A methionine lies exposed on a strand of the target, a bacterial cold shock domain (CSD) protein, with phenylalanines and arginines nearby and acidic residues in the surrounding loops. The binder facing this mixed surface is an antibody Fv. Every structure and binding effect described here comes from computation, and none from measurement.

Target sequence: MPKGTIRRLMDRGFGFIKTEQEEDLFFHRNDIEGVEFNSLNEGQEVEFERGQGRDGRPAAVKVRLAQPEGE

Starting Fv: VH: EVQLVQSGAEVKKPGSSVKVSCKASGGTSTYILTSWVRQAPGQGLEWMGAIFPTLGYLNYAQKFQGRVTITADESTSTAYMELSSLRSEDTAVYYCARLVLNKIGTTYWGQGTLVTVSS VL: NFMLTQPHSVSESPGKTVTISCTRSSGNIRRKSVQWYQQRPGSAPTTVIYENNQRPSGVPDRFSGSIDSSSNSASLTISGLKTEDEADYYCQSSDKSSDDIVFGGGTKLTVL

Computed backbone of the complex, before any changes:
């Protein structure tokens, strides 16, 4: 599972995930699983899949908080 | 590496309007947030509002709601802030500040535009 | 909305260390990142810390930032203080619910 760090959260229900790539990956609140957008914090680690937004631009989908290792 | 150049100083009468421009040169990006921040003489920084055209985001500080209009022209990489019904307490240096939301980096600041409101 | 409270002024001698606090009045300081700006007289602000503790290229490593969740505050620490560090310093964060940007009131640093 690709992993990244939430760099930015915007009130209108979107944000950006820091990945290994130069540009951060956009995500929309509707593509979050297992948590509410309003409970997220900048700096949290997440797992996601690469997909596309409604405008065809790259986006993260199935975004969820990263699980602690060794559960 | 991004340079922000603002329009020149203005002297305005009370009750009039001022429109300040902020043009970016150098790198470009799709996800640019432009904020407007002012600083009255001897005072701190005061946020006025921001625009993020890519997703239709436009947000004004409550204090300026109804008097400020922020716009952007992506084809010229220029943002604008217009403040109406000017009063003497609107005398300040007005800054634009830009953040590229989808990249690691810092906020870039324009050089500032002095607006003096006097009778 | 919330407030960011900074001391009005601090002073310290060259070579010493100063810490400038920035306390958030409501909401968790960890939700949104904190930036720090330096402003010398007559100049536009410049960023010295972004994303809580990151230094832009060209900012000396004697500048550092930190977050303390228990006091709901951020701190800017400048070690090895130099006379050129004399400036106003502002912290900045944003509102969780509205994305409003909020600046602290600013701290005047005097290097004696």

Numbering runs sequentially along each chain. Binder residues are marked heavy or light, and all others belong to the target. Each variant is made from, and compared with, the best design so far, called the reference. At first this is the starting Fv.

The first variant has three light chain mutations: R to Q at position 31, S to K at position 97 and D to Y at position 99. Light R31 forms a backbone hydrogen bond with E42, light S97 grazes D11, and light D99 lies against M10 and D11, bonding to the latter's backbone. Predicted affinity is about the same. Light Y99 keeps the M10 contact, while the other two residues hardly reach the target. Relief of the repulsion with D11 may offset the lost hydrogen bonds.

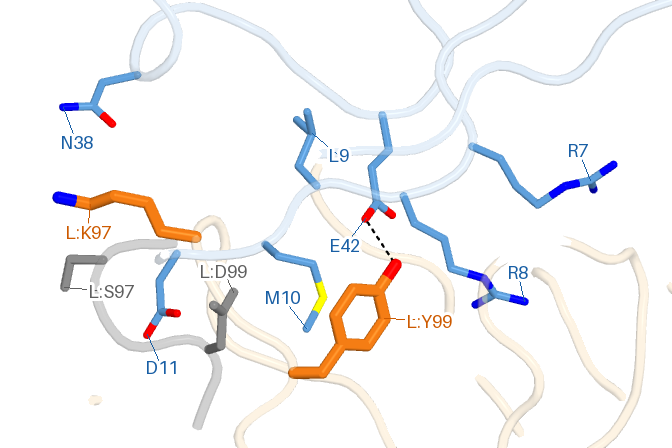
Light D to Y at position 99 and S to K at position 97 near M10 and D11, with old side chains gray, new ones orange and target residues blue. Dashes in these pictures mark polar contacts in a single prediction; the text follows the consensus of the predictions, so the two can differ.

On the heavy chain, T to A at position 30, L to V at position 55 and I to V at position 104 shorten the residues resting on R57, the F14 and F26 pair, and R7, respectively. The combination is computed to be neutral. All three contacts survive, although heavy K103 loses its backbone bond to R8. Smaller side chains apparently suffice here.

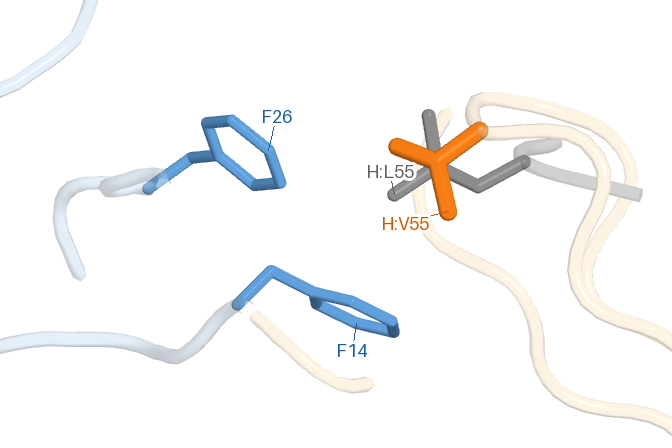
Heavy L to V at position 55, with target F14 and F26.

Light S to D at position 97 replaces a serine that only brushes D11. Predicted binding hardly moves. The aspartate stays just as peripheral, and heavy L55 gains a backbone bond to R12. Since variants with either charge here rank alike, this position probably matters little.

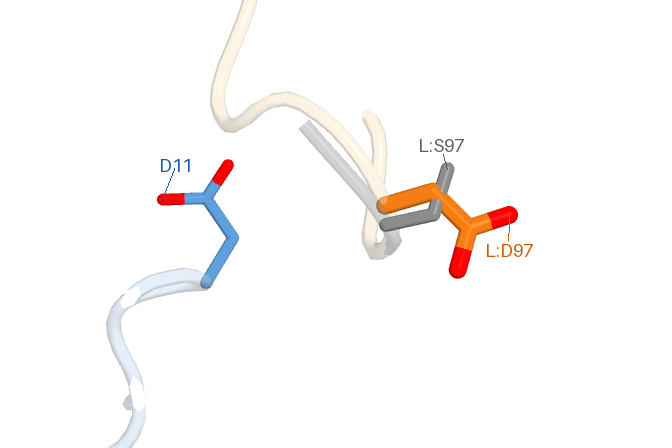
Light S to D at position 97, beside target D11.

Heavy G to D at position 56 adds a side chain where the glycine backbone hydrogen-bonds to R12. The variant ties with the reference in silico. That bond disappears and the aspartate finds no lasting partner: an acid placed near an arginine does not automatically form a salt bridge.

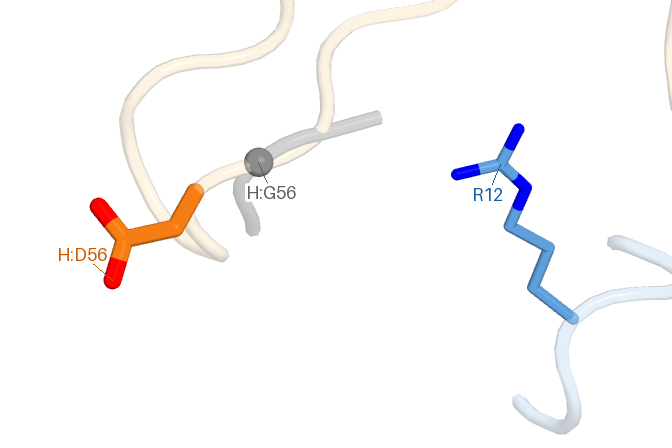
Heavy G to D at position 56, with target R12.

Next come heavy L to I at position 99, heavy K to L at position 103 and light K to S at position 96. Heavy L99 rests on R8, heavy K103 makes a salt bridge to E23 and a backbone bond to R8, and light K96 bonds to the N38 backbone. Predicted affinity is essentially unchanged. Heavy L103 still lies against E23, but those polar links vanish and heavy I99 only skims R8. Either these contacts are worth little or opposing effects cancel.

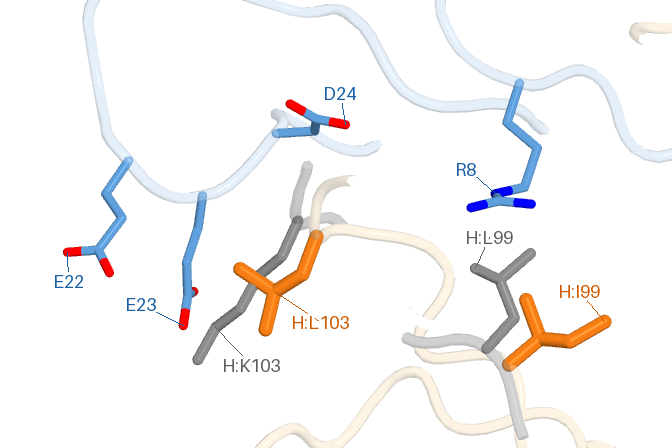
Heavy K to L at position 103 and L to I at position 99, near target R8 and E23.

Heavy I to L at position 104 moves the branch point of a side chain that leans on R7. The computed effect is negligible. Leucine makes only glancing contact, and heavy N102 loses its hydrogen bond to E23, suggesting that close aliphatic packing on R7 contributes little.

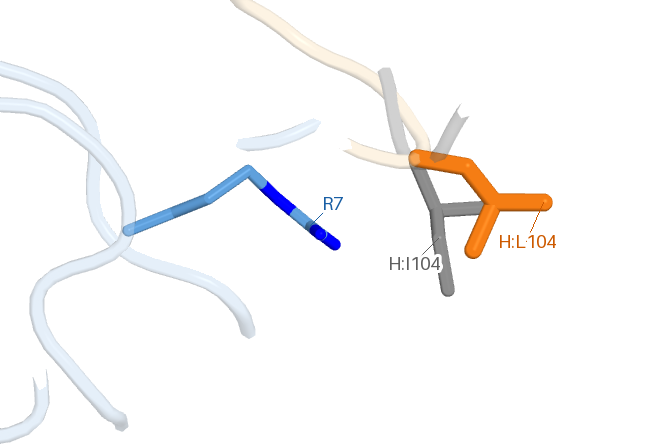
Heavy I to L at position 104, beside target R7.

Heavy K to H at position 103 changes only the lysine paired with E23. Predicted affinity stays level. Histidine settles against E22 and bonds through its backbone to R7 and D24, while heavy N102 and I104 release E23 and R7. The new contacts may compensate for these losses and for the missing salt bridge.

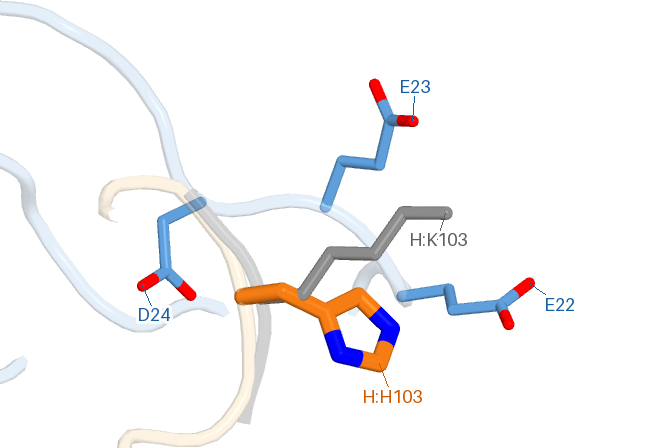
Heavy K to H at position 103, with target E22, E23 and D24.

Heavy F to Y at position 52 adds a hydroxyl to a ring that sits against F14. In silico, the variant performs much like the reference. Tyrosine keeps that contact, so the hydroxyl seems to be merely tolerated. Elsewhere, light R31 engages N38 and heavy K103 loses its backbone bond to R8.

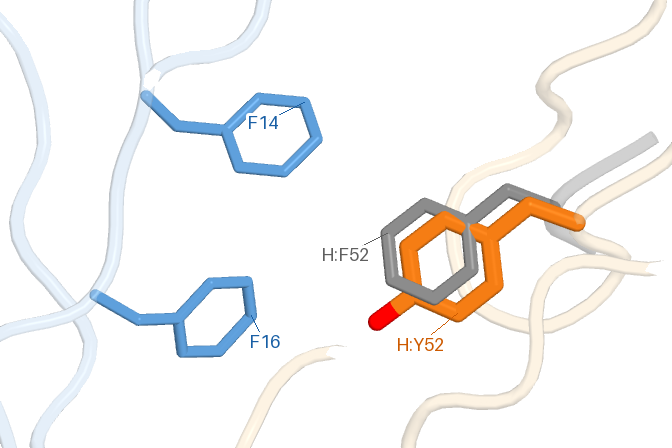
Heavy F to Y at position 52, with target F14 and F16.

Heavy T to E at position 30 puts an acid where threonine touches R57. No clear change in binding is predicted, even though the glutamate keeps the contact and adds a salt bridge. Surface ion pairs often barely repay the cost of shedding water, which may be the case here.

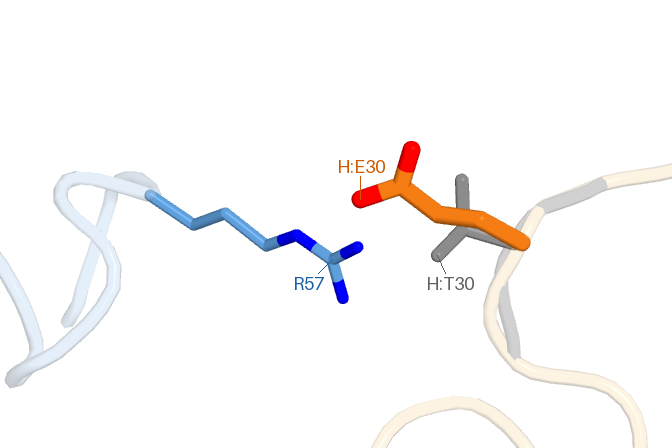
Heavy T to E at position 30, beside target R57.

Heavy Y to F at position 57 removes the hydroxyl from a ring lying on M10 and R12. The mutation is computed to be neutral. Phenylalanine preserves both contacts, which suggests that the ring does the work.

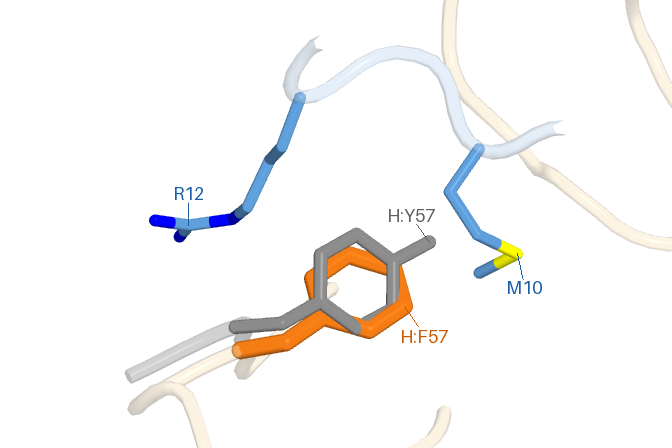
Heavy Y to F at position 57, with target M10 and R12.

Another variant combines heavy K to D at position 103, light R to S at position 31 and light D to H at position 99. The original residues contact R8 and E23, the E42 backbone, and M10 and D11, respectively. Predicted affinity is lower. The complex cannot be modelled reliably, so there are no new contacts to interpret. Repulsion between heavy D103 and the acidic stretch from E22 to D24 is plausible, but no single mutation can be blamed.

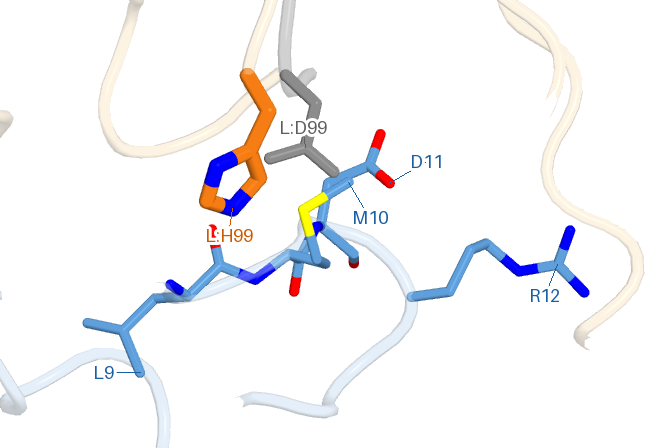
Light D to H at position 99, with target L9, M10, D11 and R12.

Heavy L to Y at position 33 comes together with heavy I to R at position 104 and light K to N at position 96. Heavy L33 has no persistent target contact, heavy I104 leans on R7, and light K96 bonds to the N38 backbone. Predicted affinity is far higher, and this variant becomes the reference.

Heavy Y33 now reaches M10, heavy R104 still lies against R7, and light N96 makes no stable contact. Light R31 engages N38 and light K32 meets L9, while heavy N102 loses its bond to E23. Aromatic rings pair well with the polarizable sulfur of methionine, and arginine may suit the nearby acidic loop. The credit belongs to the set, however, since none of the three is tested alone.

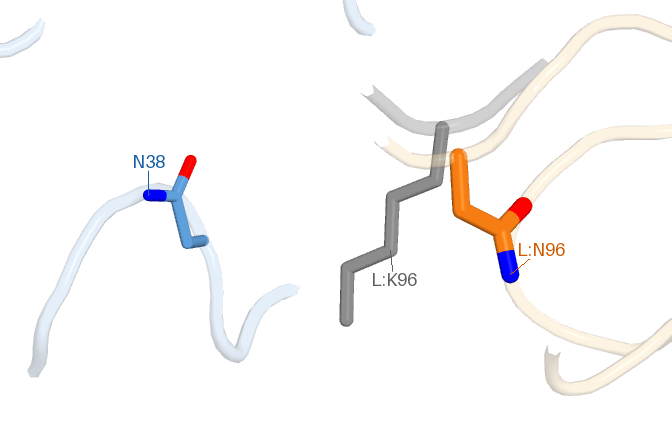
Light K to N at position 96, with target N38.

This reference receives heavy Y to F at position 57, heavy N to L at position 102 and light R to P at position 31. Heavy Y57 covers M10 and R12, and heavy N102 touches F16 and pairs with the D24 backbone. Light R31 lies along N38 and N41 and bonds to the backbones of F37, N38, L40 and E42. The variant underperforms in silico.

Both new heavy residues retain their contacts, but light P31 keeps only the link to E42. Heavy L99 and L101 also slip off R8 and F16, although heavy S29 and T30 gain bonds to E23. The lost contacts may explain the decline; heavy F57, neutral alone earlier, is the least likely cause.

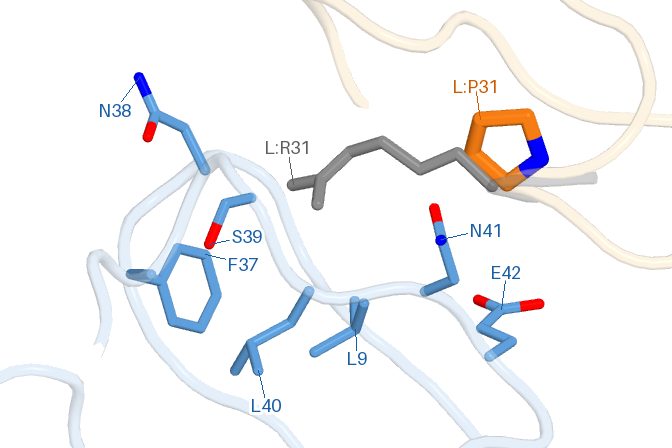
Light R to P at position 31, with target L9 and the stretch from F37 to E42.

Light N to R at position 96 lengthens a residue with no regular partner on the target. This is predicted to weaken binding. Arginine bonds to the N38 backbone, as the original lysine does. Light R31 trades its packing against N41 for a salt bridge to D11, and heavy V100 gains a backbone bond to R8. These contacts do not readily explain the result, though a long cation here may disturb light R31.

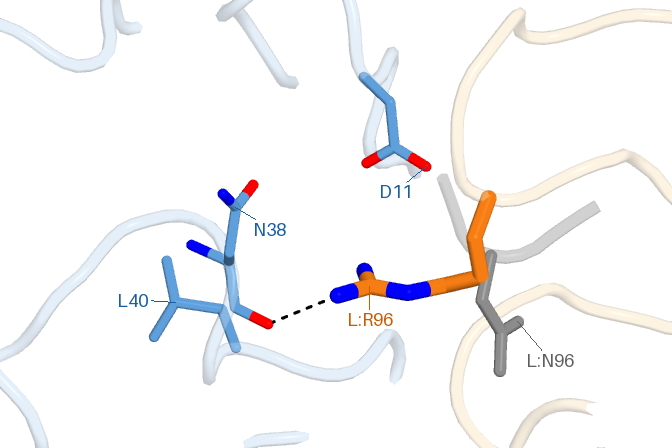
Light N to R at position 96, with target D11, N38 and L40.

Heavy F to V at position 52 exchanges the ring against F14 for a small branched side chain. The mutation is computed to be favorable and joins the reference. Valine has no sustained target contact, but heavy Y57 now reaches F14, heavy Y31 meets F26 and heavy T30 meets R57, while light K32 loses its bond to the L9 backbone. Since phenylalanine and tyrosine rank alike here, removing bulk probably lets the neighbouring residues settle closer.

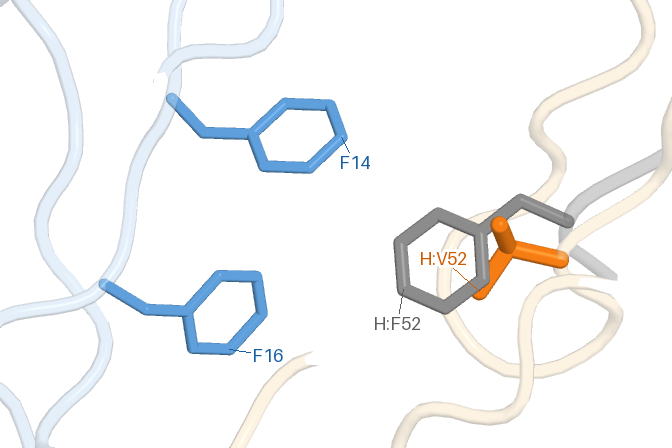
Heavy F to V at position 52, with target F14 and F16.

Light N to H at position 96 alters a residue that now just grazes D11. Predicted affinity is similar, so asparagine stays. Histidine touches D11 just as faintly, and light R31 loses its bond to the F37 backbone. Compact, largely uncharged residues seem acceptable here.

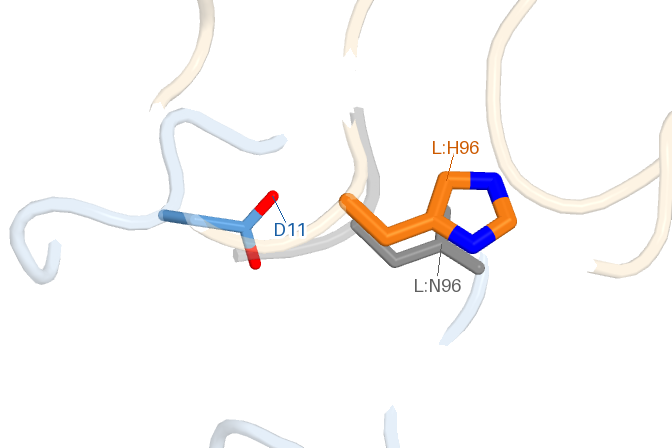
Light N to H at position 96, beside target D11.

Light R to Y at position 31 replaces an arginine that forms a salt bridge with D11, lies on N38 and N41, and bonds to the backbones of F37, N38, L40 and E42. The variant outperforms the reference in silico and takes its place. Tyrosine keeps only the packing against N41. Heavy L101 gains contact with M10 and a backbone bond to R7, and heavy N102 regains its bond to E23, while heavy K103, heavy R104 and light K32 give up contacts with R8, R7 and L9. The benefit may lie in how the third heavy loop is reseated, since the local contacts do not account for it.

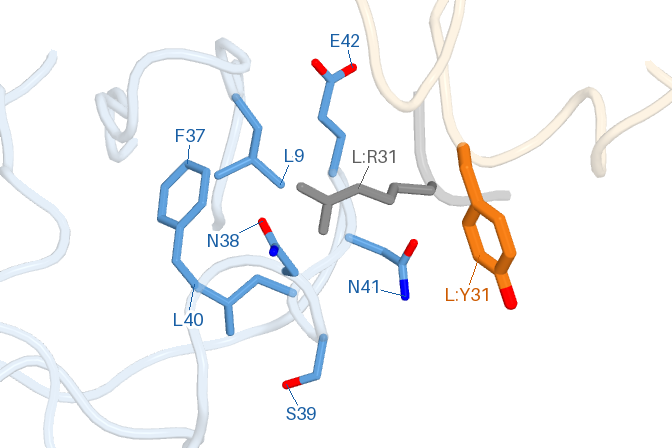
Light R to Y at position 31, with target N38, N41, E42 and their neighbours.

This last variant is the best overall, with predicted affinity far above that of the start and a confidently modelled interface. Its retained mutations give heavy Y33, V52 and R104, and light Y31 and N96.

Final Fv: VH: EVQLVQSGAEVKKPGSSVKVSCKASGGTSTYIYTSWVRQAPGQGLEWMGAIVPTLGYLNYAQKFQGRVTITADESTSTAYMELSSLRSEDTAVYYCARLVLNKRGTTYWGQGTLVTVSS VL: NFMLTQPHSVSESPGKTVTISCTRSSGNIRYKSVQWYQQRPGSAPTTVIYENNQRPSGVPDRFSGSIDSSSNSASLTISGLKTEDEADYYCQSSDNSSDDIVFGGGTKLTVL

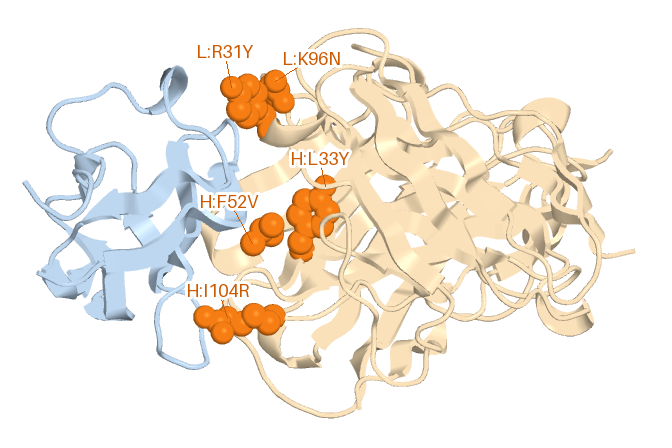
The whole final complex, with the target pale blue, the binder pale orange and side chains that differ from the start as orange spheres.

Against this target, the predictions favor aromatic and aliphatic cover for the methionine and phenylalanines. Heavy Y33, Y57 and L101 surround M10, while heavy Y31 and L55 between them cover F14, F16 and F26. A small residue at heavy position 52 appears to leave room for this packing.

Around that core, the favored design pairs backbones and complements charge. Heavy positions 101 to 103 bond through their backbone to R7, R8 and D24. Heavy R104 ends up against K18 and E22, bonded to the loop backbone and forming a salt bridge with D24. Light E51 pairs with R7 and R8, light K32 pairs with E42, and tyrosine at light position 31 rests on N41.

The predictions argue against a large ring at heavy position 52 and arginine at light position 96. More tentatively, because they appear only in combinations, an acid at heavy position 103 and proline at light position 31 are best avoided. An extra salt bridge or hydrogen bond at the rim does not by itself ensure higher predicted affinity.